# Refining an antibody against a RelE/ParE family toxin

The surface this antibody Fv covers is a patch of strands, loops and a C-terminal helix, where aromatic side chains mingle with charged ones. It belongs to a type II toxin-antitoxin system RelE/ParE family toxin from Rhizobium sp. YS-1r. All structures and binding effects here are a prediction model's presumably reasonable guesses, not measurements.

Target sequence: MATLFHTTDDDFDRIYTFLYKRSGAEIADRFTRLIREDAEAVGQAPFARRDGFNFHRGRNGYFLFFEFFEGEANIYAIFHERERYADVVADRAEEFWQEFE

Starting design: VH: QVQLKQSGPGLVQPGGSLSITCTVSGFSLTSFAVHWVRQSPGKGLEWLGVIGAKDKEYYNTPFTSRLSINKDNSKSQVFFKMNSLQSNDTAIYYCARGAPPDRMAFAYWGQGTLVTVSA VL: DIQMTQSPVILSVSPGERVSFSCRASQSITIYVHWYQQRTNGSPRLLIKYANELNSGIPSRFSGSGSGTDFTLSINSVESEDIADYYCQQSFAYPATFGAGTKLELK

Structure prediction before any mutation:
């Protein structure tokens, strides 16, 4: 079962605000709900690994970056594939591991 | 570059204590966890525990009552101490580190410290 | 704890032959398996991480595959310096655990 690490709170705020401004509340609500649904499957299905970071490709172009800890998937970052996420993902992965190591 | 250097071999009597110092260079202990692994004839390679960058410690369950791992960040030293050794604790003891982001794929190992527990 | 089972115990091959090492986990570890080489009197040397990623400085004749519970390390053309013990290790959950190893010998 996948867990949303607390650093994803900022990601949901960013994503919702962008979608709301661009497409209104109905789209923003629906897309963020789909991201939460996709999050439940993280770690159970095949996933991609790029530049040393695991991610699940969710619907609508959203990447859910995660790590396994104690056999459980932990999602620490969520970005649209067109965002410049590489440095932020690296910082988020480091913050996640520092909580446990 | 990255190096982990361990204090030399030890001879320990049954019931005695073991102390090993792992001195690191090429990285900061405030940024990287250091793990301990031993290799014995009876049980092969065994993960013993870790001390994290933020001083969080995890120990393998059989060792929780007799193993402690500490460090001094300013001296770049990690200290391994185990009590109540018996003959089946005879092993080569290693400190090890991953390479980010791969924290538990151990890319760097100390040279090992042979510890013999003799009757 | 997650058990890692390696087979066979010993592999004997001639130089230039392809060889494969097997490792099985007692539960799914997805791709969280790493492979090490250990020569006589040496420390373990990381070869493959996350099932199929070659570690820096490792010759391309080494490769890995698998996902879930069944994993394979391969050497496509064995060289004399490859004589060593080979270990798999999971990092899916604490405690990290290692297989018992496979010894590679030349005929």
């Amino acid at each position: 079962m996948a867990t949303l690490f607390h650093t994803t709170d900022d990601d949901f705020d960013r994503i919702y605000t962008f979608l709301y401004k661009r497409s209104g509340a109905e789209i923003a609500d629906r897309f963020t709900r789909l991201i939460r649904e996709d999050a439940e499957a993280v770690g159970q299905a095949p996933f991609a690994r790029r530049d040393g970071f695991n991610f699940h490709r969710g619907r609508n172009g959203y990447f859910l970056f995660f790590e396994f800890f104690e056999g459980e998937a932990n999602i620490y970052a969520i970005f649209h594939e067109r965002e410049r996420y590489a440095d932020v993902v690296a910082d988020r992965a480091e913050e996640f591991w520092q909580e446990f190591e | 570059q990255v190096q982990l250097k361990q204090s030399g071999p030890g001879l320990v009597q049954p019931g005695g204590s073991l102390s090993i110092t792992c001195t690191v260079s090429g990285f900061s202990l405030t940024s990287f966890a250091v793990h301990w692994v031993r290799q014995s004839p009876g049980k092969g390679l065994e993960w013993l525990g870790v001390i994290g960058a933020k001083d969080k410690e995890y120990y393998n369950t059989p060792f929780t009552s007799r193993l402690s791992i500490n460090k001094d960040n300013s001296k770049s030293q990690v200290f391994f101490k185990m009590n109540s050794l018996q003959s089946n604790d005879t092993a080569i003891y290693y400190c090890a580190r991953g390479a980010p982001p791969d924290r538990m794929a151990f890319a760097y190992w100390g040279q090992g410290t042979l510890v013999t527990v003799s009757a | 704890d997650i058990q890692m089972t390696q087979s066979p115990v010993i592999l004997s091959v001639s130089p230039g032959e392809r060889v494969s090492f097997s490792c099985r986990a007692s539960q799914s570890i997805t791709i969280y398996v790493h492979w090490y080489q250990q020569r006589t009197n040496g420390s373990p040397r990381l070869l493959i991480k996350y099932a199929n990623e070659l570690n820096s400085g490792i010759p391309s004749r080494f490769s890995g595959s698998g996902s879930g519970t069944d994993f394979t390390l391969s050497i496509n053309s064995v060289e004399s310096e490859d004589i060593a013990d080979y270990y798999c290790q999971q990092s899916f959950a604490y405690p990290a655990t290692f297989g018992a190893g496979t010894k590679l010998e030349l005929k």

Binder residues carry H: for the heavy chain or L: for the light chain, and unprefixed residues are the target's. Numbering is sequential along each chain rather than following an antibody scheme. Each trial is built on and compared with the incumbent, the best design so far.

## Trial 1

Q: What do H:K54E and H:Y58T, both in CDR-H2, do together?

A: Predicted affinity is lower, and the starting design stays. In that design, H:Lys54 rests against Gln98 and makes a backbone hydrogen bond with Glu101, while H:Tyr58 touches Phe100 and hydrogen-bonds to its backbone. The variant cannot be placed reliably. Added negative charge may suit this acidic tail poorly, and threonine has less reach than tyrosine, but the effects cannot be separated.

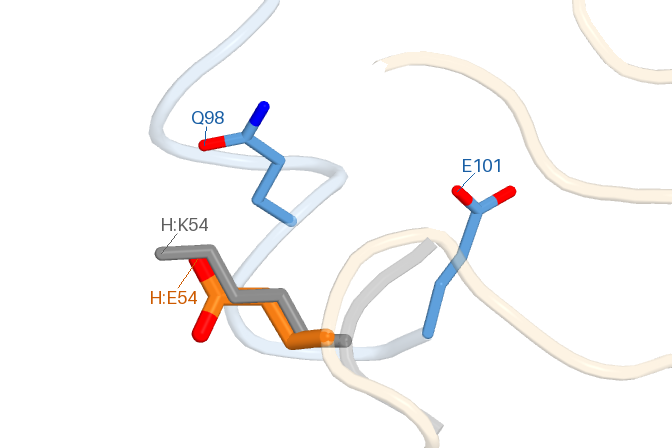
H:K54E near Gln98 and Glu101, with the old side chain in gray, the new one in orange and target residues in blue. The close-ups each come from a single predicted structure, whose polar contacts are dashed; the text goes by what most predictions agree on, which may be fewer bonds.

## Trial 2

Q: How does the design fare with H:A53Q in CDR-H2 and H:R103N in CDR-H3?

A: The pair is predicted to be deleterious and is dropped. H:Ala53 only grazes Glu101, whereas H:Arg103 forms salt bridges with Glu94 and Glu101 and lies against Trp97. The variant's position is uncertain. Asparagine offers neither arginine's charge nor its length, a plausible cause, though the bulkier glutamine may contribute.

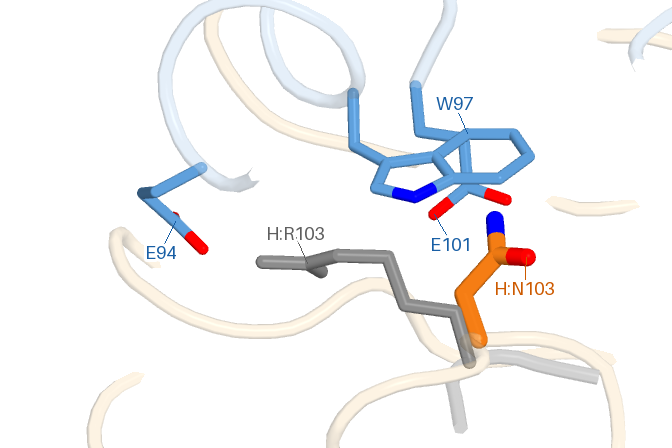
H:R103N near Glu94, Trp97 and Glu101, with the variant laid onto the earlier design's pose.

## Trial 3

Q: What follows from L:F92G in CDR-L3?

A: Predicted affinity is lower, so the incumbent stands. L:Phe92 sits against Phe68 and Gly71 and shares a backbone hydrogen bond with Gly71. With glycine, no dependable binding arrangement emerges. Removing the ring probably sacrifices nonpolar contact, and it may also loosen the loop.

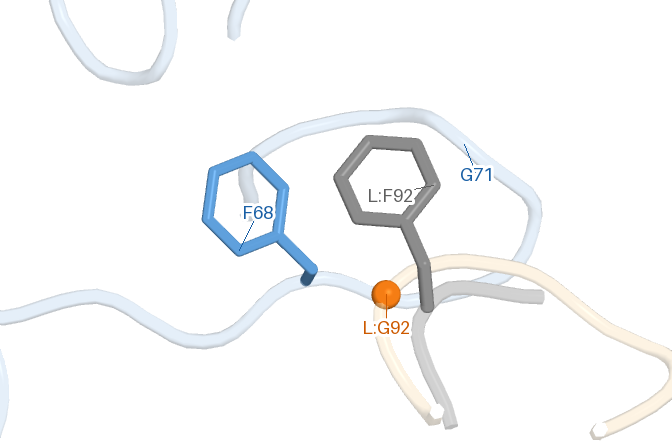
L:F92G beside Phe68 and Gly71.

## Trial 4

Q: And L:F92N, at the same position?

A: This change is predicted to be deleterious too, and is discarded. The placement is again unreliable. Asparagine is less flexible than glycine but still cannot offer Phe68 a broad nonpolar face, so the missing ring is the simplest explanation for both results.

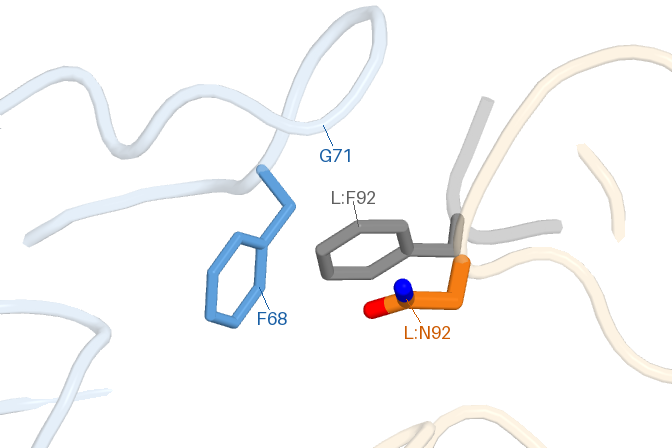
L:F92N beside Phe68 and Gly71.

## Trial 5

Q: What is the effect of H:H35S in CDR-H1?

A: It is predicted to be neutral, and histidine stays. Neither H:His35 nor the serine touches the target consistently in this setting, which may be why the swap matters little.

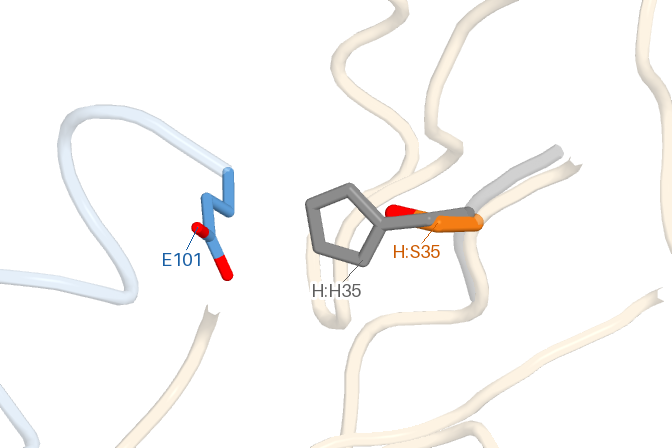
H:H35S, shown with Glu101.

## Trial 6

Q: What happens when L:T30D in CDR-L1 joins L:F92G?

A: Predicted affinity is lower, and neither change is kept. L:Thr30 lies against Phe47 and Phe68, and L:Phe92 also meets Phe68. The variant has no trustworthy placement. Aspartate seems a poor neighbour for aromatic rings, but L:F92G is already unfavourable alone, so the aspartate's own effect is unknown.

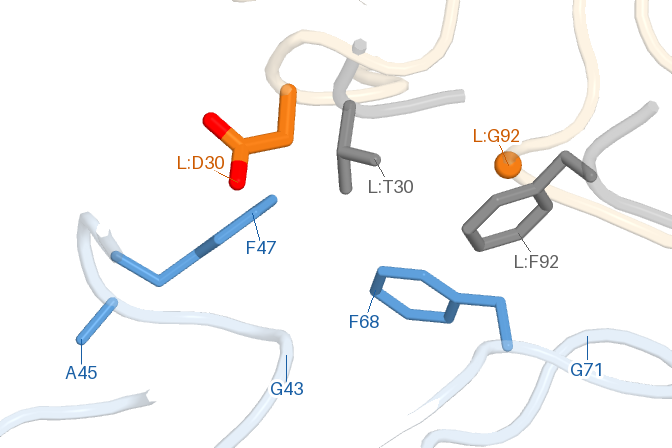
L:F92G and L:T30D near Phe47, Phe68 and Gly71.

## Trial 7

Q: How do H:Y58H in CDR-H2 and L:A93F in CDR-L3 perform?

A: Predicted affinity is higher, and this variant becomes the incumbent. L:Phe93 covers Glu70 and Gly71, where alanine reaches only Glu70. H:His58 merely brushes Phe100, giving up tyrosine's hydrogen bond. The backbone bond from H:Lys54 to Glu101 and the contact of L:Thr30 with Phe47 also disappear. With these losses, the contacts do not readily explain the gain, and neither change can claim it.

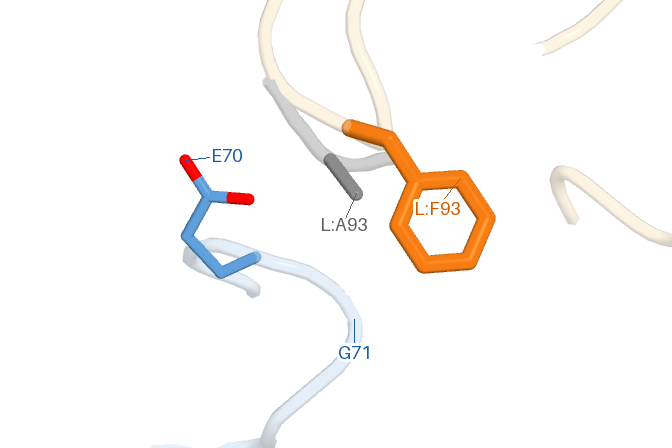
L:A93F beside Glu70 and Gly71.

## Trial 8

Q: What comes of H:S31N in CDR-H1 with L:Y94R in CDR-L3?

A: The combination is predicted to be beneficial, and both changes carry forward. L:Arg94 retains tyrosine's contact with Phe69 and its backbone hydrogen bond to Glu70, and adds a salt bridge with Glu70. H:Asn31 lightly touches Glu94 and Gln98, where serine has no lasting contact. The new charge pair is an attractive explanation, although it is not tested alone.

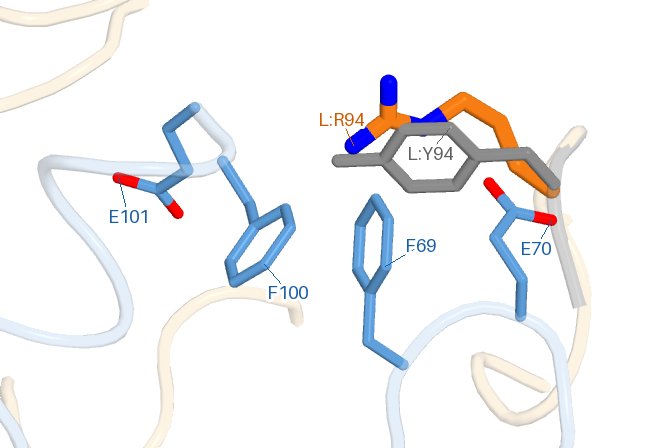
L:Y94R among Phe69, Glu70, Phe100 and Glu101.

## Trial 9

Q: What does H:P101S do in CDR-H3?

A: Predicted affinity is essentially unchanged, so proline remains. H:Pro101 nestles against Gly52 and Phe53, whereas serine only skims Gly52 and Trp97. Meanwhile H:Met104 comes into contact with Trp97, perhaps offsetting the loss.

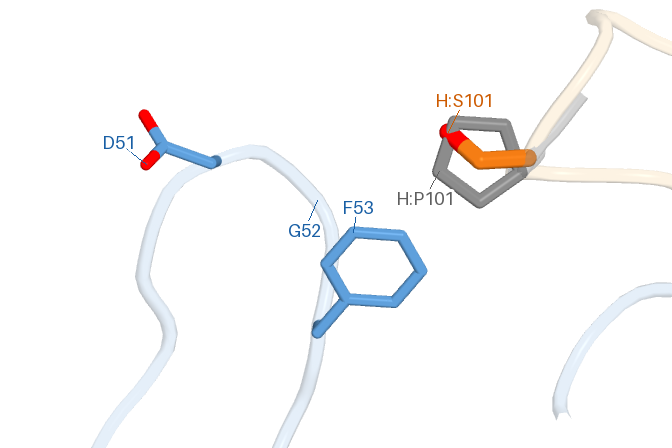
H:P101S near Asp51, Gly52 and Phe53.

## Trial 10

Q: What is the result of H:N31R in CDR-H1?

A: Predicted affinity is higher, making this the new incumbent. Asparagine's faint contacts with Glu94 and Gln98 give way to a salt bridge between H:Arg31 and Glu94. Since this is the only change, the gain belongs to it, probably because a long, positive side chain can reach the helix's carboxylate.

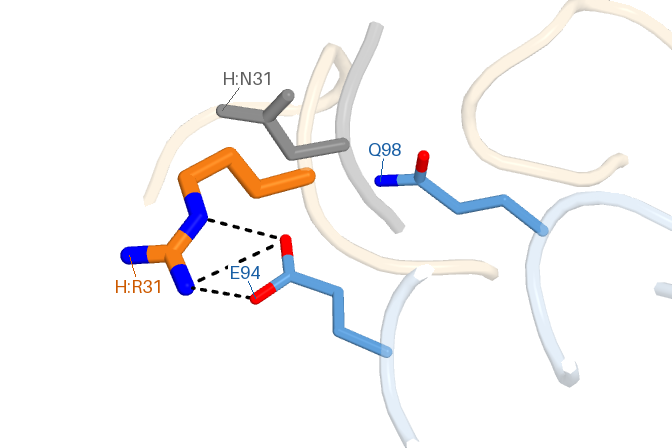
H:N31R near Glu94 and Gln98.

## Trial 11

Q: How do L:I31K and L:Y32L, neighbours in CDR-L1, fare?

A: Together they are predicted to be neutral and are not adopted. L:Lys31 keeps isoleucine's contact with Phe47 and adds a hydrogen bond to its backbone. L:Leu32 still meets Phe68 but, lacking a hydroxyl, loses tyrosine's hydrogen bonds to Asn54 and Glu67. Elsewhere, L:Tyr50 gains a hydrogen bond to Glu67 and H:Met104 meets Trp97. The gains and losses may simply cancel.

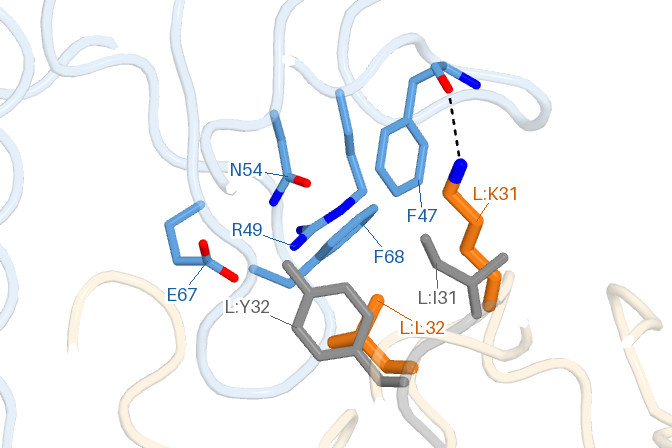
L:Y32L and L:I31K near Phe47, Asn54, Glu67 and Phe68.

## Trial 12

Q: What does L:Y50Q in CDR-L2 bring?

A: It is predicted to be deleterious, and tyrosine is retained. L:Tyr50 lies against Arg49, while glutamine hydrogen-bonds to it instead. L:Ile31 also comes to touch Arg49, but the salt bridge from H:Asp102 to Arg49 is lost. The ring may hold the arginine where its acidic partner can reach it, a job the new hydrogen bond apparently does not do.

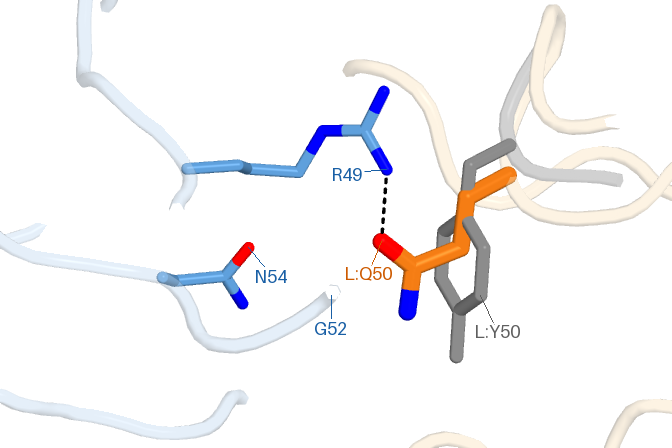
L:Y50Q near Arg49, Gly52 and Asn54.

## Trial 13

Q: What happens with H:D102Y in CDR-H3 and L:R94K in CDR-L3?

A: Predicted affinity is much lower, and the incumbent holds. H:Tyr102 leans on Gly52 in place of aspartate's salt bridge with Arg49. L:Lys94, although still positive, only grazes Glu70, losing arginine's salt bridge and backbone hydrogen bond there and its contact with Phe69. H:Lys56 gains contact with Glu101 and H:Arg103 regains a salt bridge with Glu94, apparently too little to compensate. Either change, or both, could drive the drop.

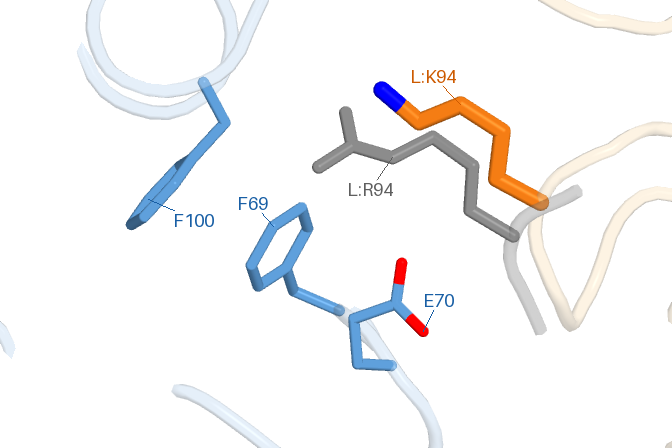
L:R94K near Phe69, Glu70 and Phe100.

## Trial 14

Q: How does the design respond to H:G52E in CDR-H2 and L:E53L in CDR-L2?

A: The pair is predicted to be strongly deleterious and is set aside. H:Gly52 sits just within reach of Glu101, and L:Glu53 rests against Arg49 and forms a salt bridge with it. The variant's placement is too uncertain to interpret. Glutamate could crowd and repel Glu101, and leucine cannot pair with Arg49's charge, so both are suspects.

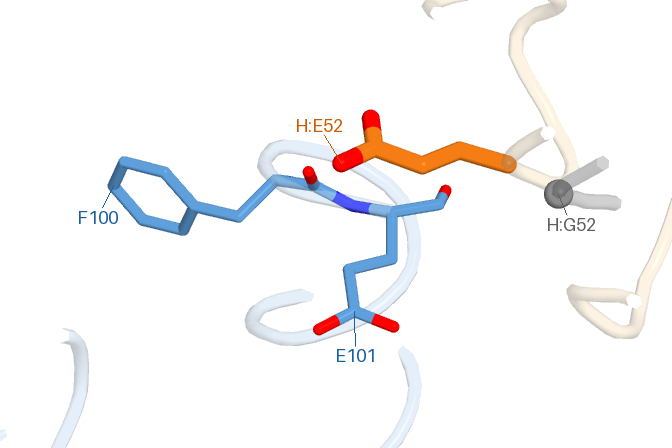
H:G52E near Phe100 and Glu101.

## Trial 15

Q: What do H:A33G in CDR-H1 and L:F93A in CDR-L3 do together?

A: Predicted affinity is higher, and the variant takes over as incumbent. H:Ala33 touches Glu101, whereas glycine hydrogen-bonds to it through the backbone. Glu101 also gains a hydrogen bond from H:His35 and contact with H:Val50, and H:Met104 meets Trp97. H:Lys56 loses its hydrogen bond to the Glu99 backbone.

Removing a methyl group may let Glu101 settle deeper, though that change is not isolated. L:Ala93, the starting residue, keeps contact with Glu70 but not Gly71, so the ring introduced in trial 7 appears dispensable here.

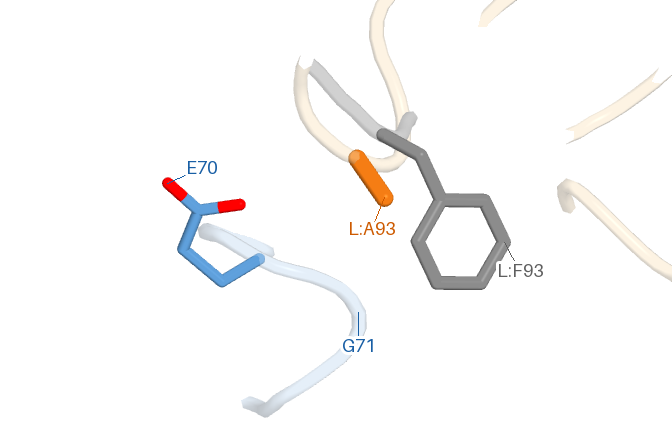
L:F93A beside Glu70 and Gly71.

## Trial 16

Q: What follows from H:A53M in CDR-H2 with H:D102Y in CDR-H3?

A: Predicted affinity is much lower, and both changes are rejected. H:Met53 keeps alanine's contact with Gln98 and extends to Glu101, yet Glu101 loses its hydrogen bond with H:Gly33 and its contact with H:Val50. The salt bridge from H:Lys56 to Glu99 also goes. H:Tyr102 again trades the Arg49 salt bridge for contact with Gly52. Methionine may displace the target's tail, while the recurrence of H:D102Y in large predicted losses suggests, without proving, that the aspartate matters.

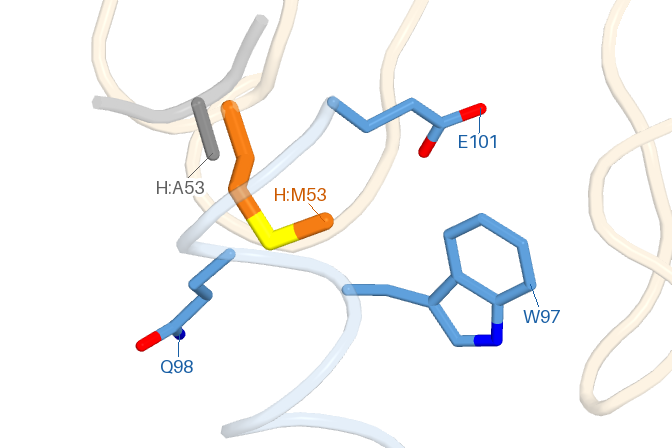
H:A53M near Trp97, Gln98 and Glu101.

## The final design

The best design is the one from trial 15. It differs from the start by H:S31R, H:A33G, H:Y58H and L:Y94R. Its predicted affinity is much higher than the starting design's, and its interface is modelled with confidence.

Final design: VH: QVQLKQSGPGLVQPGGSLSITCTVSGFSLTRFGVHWVRQSPGKGLEWLGVIGAKDKEHYNTPFTSRLSINKDNSKSQVFFKMNSLQSNDTAIYYCARGAPPDRMAFAYWGQGTLVTVSA VL: DIQMTQSPVILSVSPGERVSFSCRASQSITIYVHWYQQRTNGSPRLLIKYANELNSGIPSRFSGSGSGTDFTLSINSVESEDIADYYCQQSFARPATFGAGTKLELK

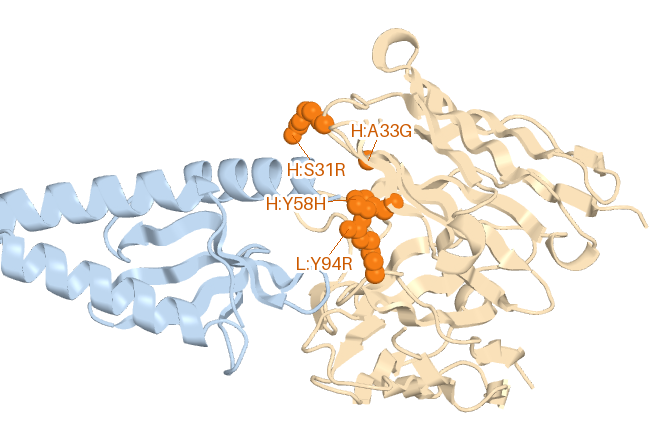
The whole final complex, with the target in pale blue, the binder in pale orange and side chains that differ from the start as orange spheres.

## What this target wants from a binder

The predictions favor positive side chains facing the target's glutamates. H:Arg31 pairs with Glu94, the gain most clearly traced to one change. L:Arg94 pairs with Glu70, H:Lys56 with Glu99, and H:Arg103 with Glu101, while H:Arg103 and H:Met104 also cover Trp97. Glu101 seems best served by room and hydrogen-bond donors, as supplied by H:Gly33 and H:His35.

Arg49 calls for the opposite charge, from H:Asp102 and L:Glu53, with the ring of L:Tyr50 alongside. At Phe68 and Gly71, the predictions favor the aromatic L:Phe92 over glycine or asparagine. H:Pro101 tolerates serine, and the L:Ile31 and L:Tyr32 pair can be replaced when other contacts form.

The predictions argue against removing the rings of L:Phe92 or L:Tyr50. With less certainty, because these changes come in pairs, they also disfavor stripping Arg49 of an acidic partner, shortening H:Arg103 or L:Arg94, enlarging H:Ala53, and placing glutamate in CDR-H2 beside the target's acidic tail.